Designing a minibinder for a Geomicrobium TetR family transcriptional regulator

The target is a TetR family transcriptional regulator from Geomicrobium, possibly just one domain of it.

Target sequence: MRNEEKNTRIFEATTRVINELGINQFTLDKVAERAGVSKGGLLYRFPSKERLLKGWSHYVLALFTTLVEEEEEKSNSFATAYLQATLRSLESAEMKTFMTVSGYQAEEQFYEGWKEFYAQTIVKMQEETSPELASIIQLTCDGLWLQDAFQFESSSRAQAKKLVSYLQKLATSDSGSPK

Starting binder sequence: SDLDFDLSKVNENLDIDDAWKMSDELVEEAKKVGPSAFREAFEGFQYLLDKAEENKEKKEKKKKQ

All structures and outcomes here are computed predictions, and none has been tested experimentally.

Q: What does S36D/F42P/F45L do to the starting binder?

A: Predicted affinity falls sharply, and the binder cannot be placed reliably. In its second helix, S36 originally rests against target E69, F42 against target F11, H58, Y59 and A62, and F45 against target G55. Proline removes a well-packed ring and may disrupt the helix, while aspartate may repel E69. The start remains the running best.

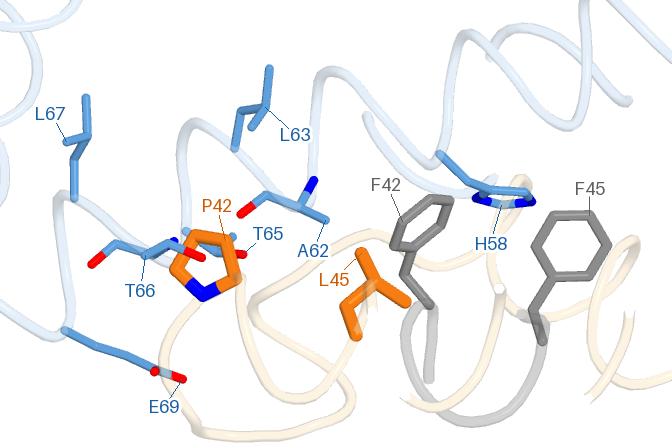
F42P/F45L overlaid on the starting pose near target H58, A62 and T66, with old side chains gray, new ones orange and target residues blue. In every panel, a dashed line is a polar contact in that particular model; the discussion ignores those that don't recur across predictions.

Q: How does K31D/A52V fare?

A: It brings a large predicted loss, with no dependable pose. Binder K31, in the first helix, lies against target E116 and makes a backbone hydrogen bond to target Q120. Binder A52 makes one to target Y44. Aspartate puts like charges together, and valine may crowd a close approach.

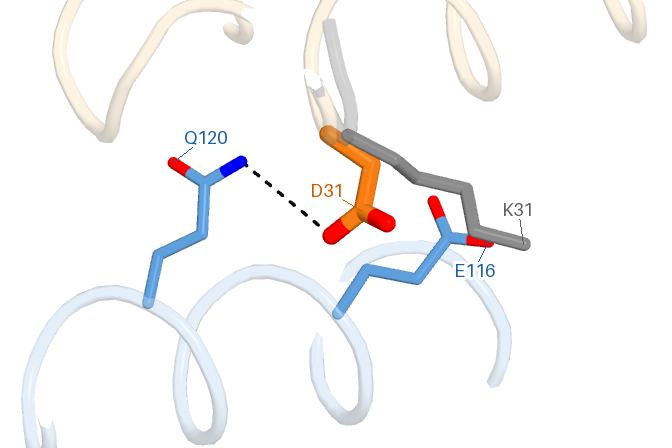
K31D beside target E116 and Q120.

Q: What happens with G34L/D50E?

A: Predicted affinity drops steeply and the pose becomes uncertain. Binder G34, in the loop between the helices, hydrogen-bonds through its backbone to target Q120, and the turn may need glycine's flexibility. Binder D50 touches target N3 and forms a salt bridge with target R45, which the longer glutamate might misalign.

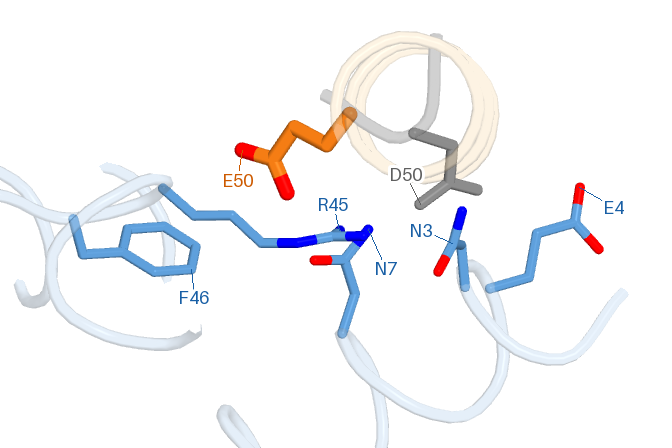
D50E overlaid on the starting pose near target N3, N7 and R45.

Q: What about K31Q/L49F/E53I?

A: The predicted loss is large, and no convincing complex emerges. In the running best, binder L49 packs against target F46, while binder E53 lies on target Y44 and forms salt bridges with target K6 and R45. Isoleucine cannot pair with those charges, which may matter, though the design also enlarges position 49 and neutralizes position 31.

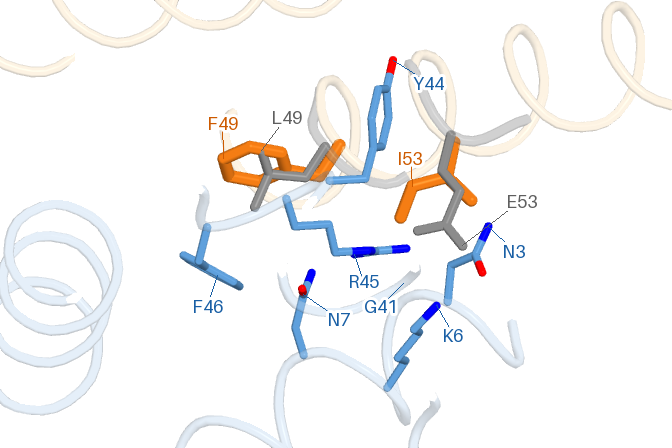
L49F/E53I overlaid on the starting pose near target K6, Y44, R45 and F46.

Q: How does K31T/A52M compare?

A: Predicted affinity falls a long way, leaving the placement unresolved. Threonine lacks lysine's reach and charge beside target E116. Methionine, like valine earlier, adds bulk where the binder's backbone meets target Y44. Both designs also edit K31, so neither isolates position 52.

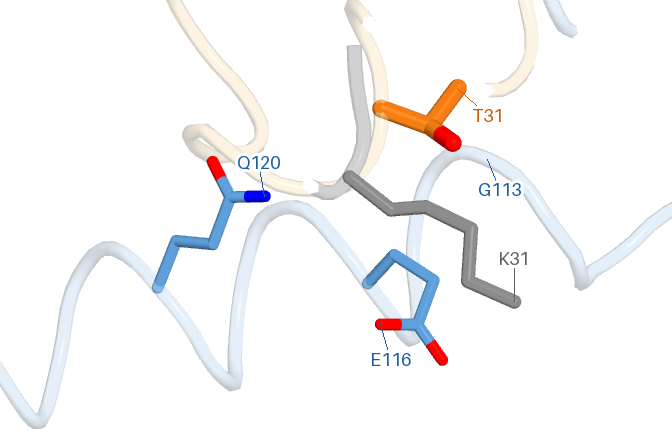
K31T overlaid on the starting pose near target G113, E116 and Q120.

Q: What comes of D24S/K31R/E54L?

A: A large predicted loss follows, without a trustworthy pose. Serine gives up the salt bridge from binder D24 to target K54, a plausible cause. Arginine keeps the positive charge near target E116 but changes its shape, and binder E54 has no stable target contact to lose.

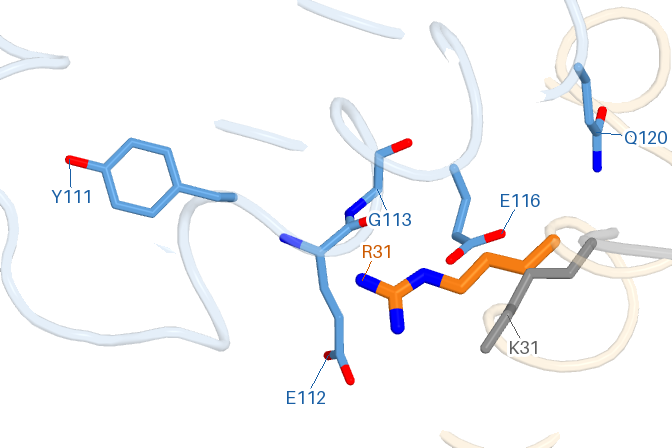
K31R overlaid on the starting pose near target E112, E116 and Q120.

Q: What is the effect of D15N/F42A/Q46N?

A: Predicted affinity falls. Where binder F42 fills a patch formed by target F11, H58, Y59 and A62, alanine only brushes H58 and A62. Binder N46 packs against target N7 and hydrogen-bonds to it, where glutamine only grazed the surface, and position 15 still just skims target Y44. Binder P35, F45 and L49 pick up contacts too, but these additions apparently cannot make up for the missing ring.

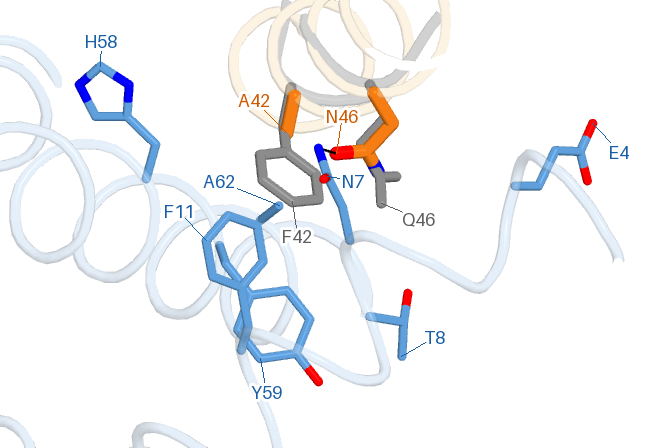
F42A/Q46N with target N7, F11, H58, Y59 and A62.

Q: Where does I16A/P35I lead?

A: It leads to a large predicted loss and an unreliable pose. Binder I16 packs against target Y44 and R45, a surface alanine would cover less well. Binder P35 nestles against target F78, F117 and Q120, and proline's suitability for starting a helix may count as much as its nonpolar surface.

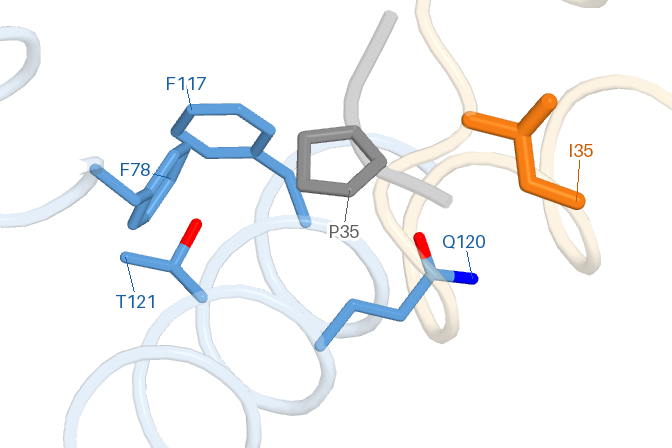
P35I overlaid on the starting pose near target F78, F117 and Q120.

Q: How does S36H/D50N/K56R perform?

A: Predicted affinity is far lower, and the binder finds no clear position. Asparagine keeps roughly the size of binder D50 but lacks the charge for its salt bridge with target R45. Histidine adds bulk beside target E69, and arginine replaces a lysine lying on target Y44. Any of these could contribute.

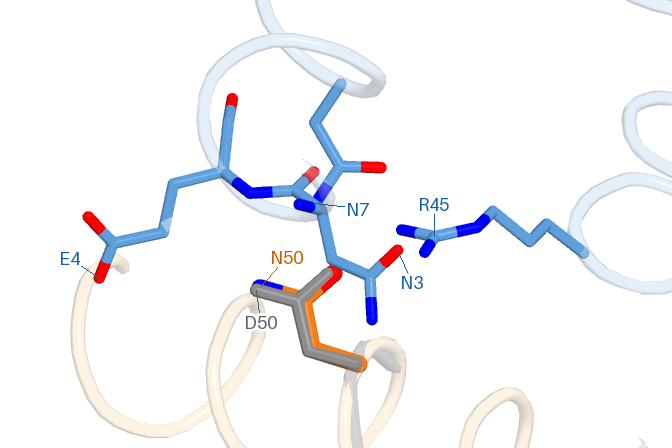
D50N overlaid on the starting pose near target N3, N7 and R45.

Q: What does S36P/F45L do?

A: The result is a large predicted loss, with the pose in doubt. Proline removes the binder's hydroxyl beside target E69 and constrains the backbone right after binder P35. Leucine may not reach target G55 as phenylalanine does. F45L has now appeared in two losses, but never alone.

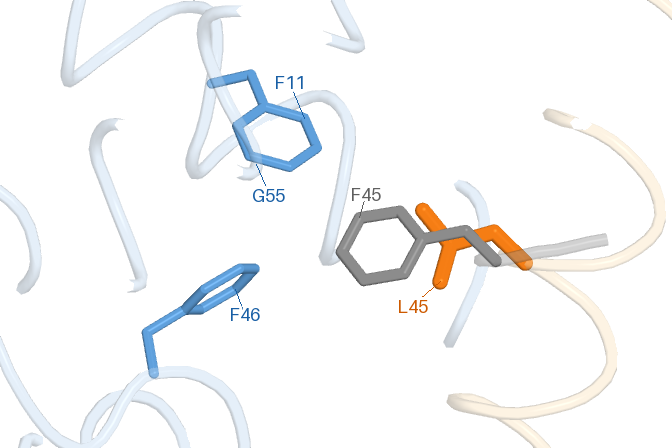
F45L overlaid on the starting pose near target F11, F46 and G55.

Q: What follows from D15N/R39L/D50Q/E53D?

A: Predicted affinity plunges, and no credible pose remains. Binder R39 packs against target T66 and forms a salt bridge with target E69, a pairing leucine cannot make. D50Q removes a charge facing target R45, and E53D shortens the reach to target K6 and R45. These weakened pairings probably matter more than the faint contact of binder D15 with target Y44.

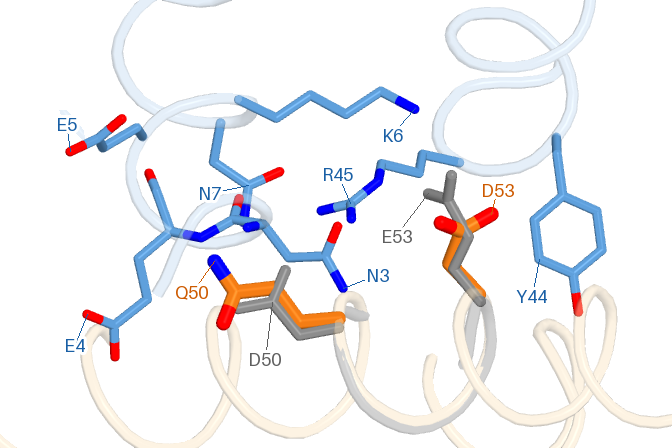
D50Q/E53D overlaid on the starting pose near target N3, K6, Y44 and R45.

Q: How does S23G/Q46M/K56Y fare?

A: Predicted affinity rises, and this design becomes the running best. Binder Q46 only grazed target E4, N7 and T8, whereas methionine packs against N7 and F11, plausibly extending the nonpolar patch beside binder F42. Tyrosine at 56 lies on target Y44 as lysine did, and position 23 has no lasting contact either way. Elsewhere, binder K31 gains a salt bridge with target E112, binder D50 hydrogen-bonds to target N7, and binder F45 leaves target G55. No single edit can be credited.

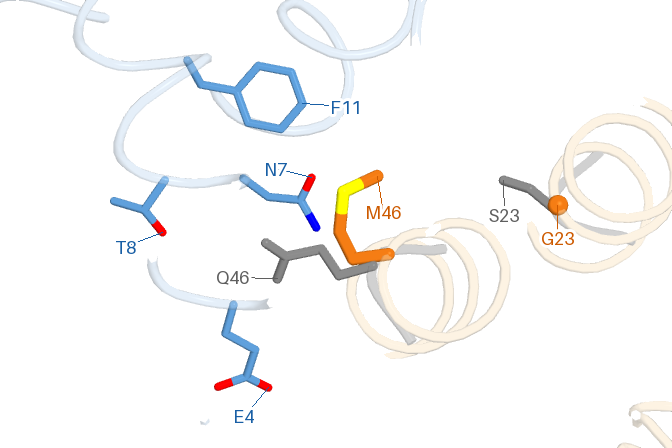
Q46M/S23G with target E4, N7, T8 and F11.

Q: What does L14F/V27F do to that design?

A: It gives a predicted gain, and both edits carry forward into the running best. At position 27 in the binder's first helix, valine and phenylalanine both pack against target H58, but the ring may cover the histidine more fully. Loop position 14 makes no consistent target contact before or after, though an indirect contribution is possible.

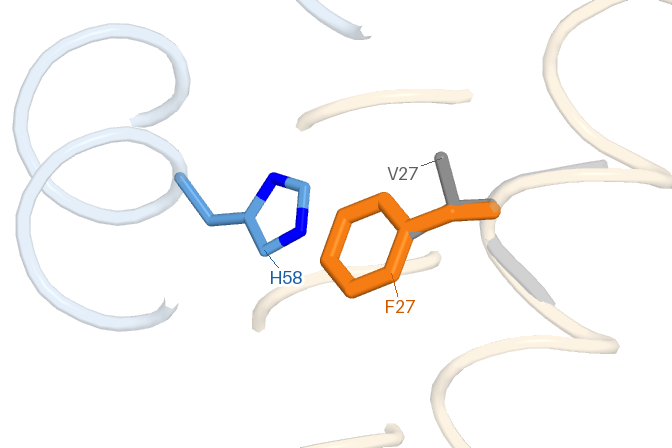
V27F beside target H58.

Q: What about D2L/F5L/E29Q/V33K?

A: Predicted affinity rises, making this the running best. Binder positions 2, 5 and 29 stay clear of steady contact with the target, and the new lysine at 33 only brushes target Q120. The contacts do not explain the gain.

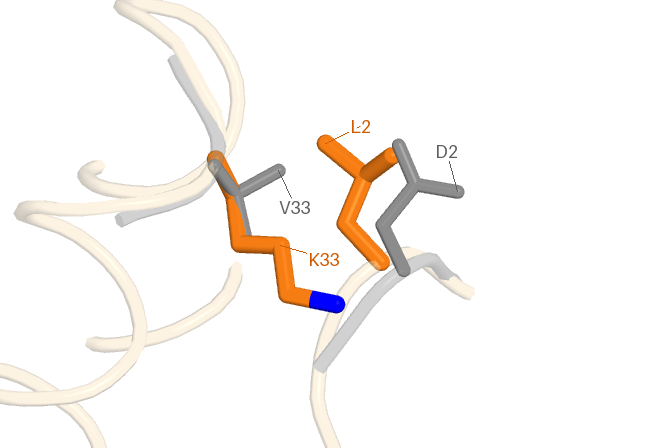
V33K/D2L, with no target residue close enough to be drawn.

Q: What happens with D15S/D24L/E53P?

A: The predicted loss is large, the pose is no longer dependable, and the running best stands. Leucine cannot keep binder D24's salt bridge with target K54. Proline forfeits those from binder E53 to target K6 and R45, and may bend the helix. Binder D15, which only skims target Y44, seems a less likely cause.

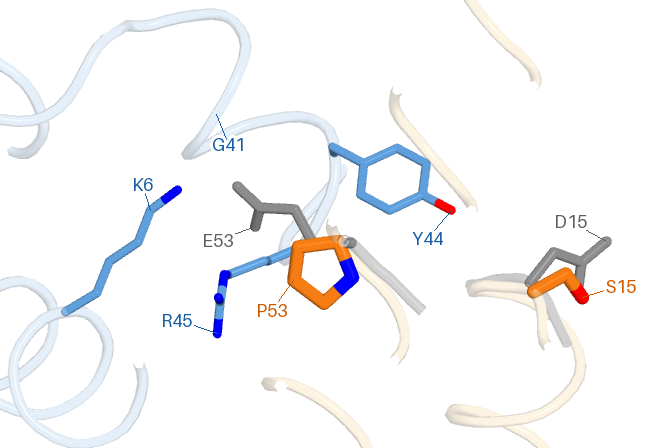
D15S/E53P overlaid on the running best's pose near target K6, Y44 and R45.

The best design overall carries D2L/F5L/L14F/S23G/V27F/E29Q/V33K/Q46M/K56Y. It shows a large predicted gain over the start, and its interface is modelled with confidence.

Final binder sequence: SLLDLDLSKVNENFDIDDAWKMGDELFEQAKKKGPSAFREAFEGFMYLLDKAEENYEKKEKKKKQ

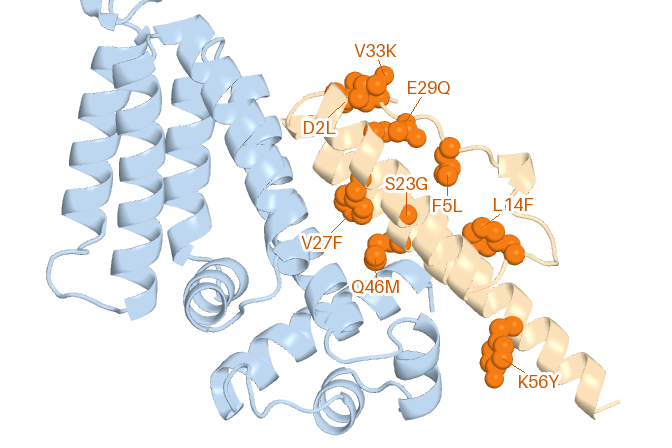
The final complex, with the target pale blue, the binder pale orange and side chains that differ from the start as orange spheres.

What does this target want from a binder? The predictions favor large nonpolar side chains across the middle of the site: binder F42 on target F11, H58, Y59 and A62, binder M46 on target N7 and F11, binder F27 on target H58, and binder P35 and F38 around target F117 and Q120. At the other end, binder I16, W20, L49 and Y56 cover the stretch from target Y44 to F46, with W20 also hydrogen-bonding to the backbone of target R45.

Around that packing, the predictions favor matched charges. Acidic binder residues D24, D50 and E53 meet target K54, R45 and K6, while basic binder residues K31 and R39 meet target E112 and E69. Small residues appear to suit binder positions 34, 36 and 52.

The predictions weigh against removing those charges or changing their reach, shrinking binder I16 or F42, and putting new prolines into the second helix. Because every design combines edits, these preferences remain inferences about individual positions.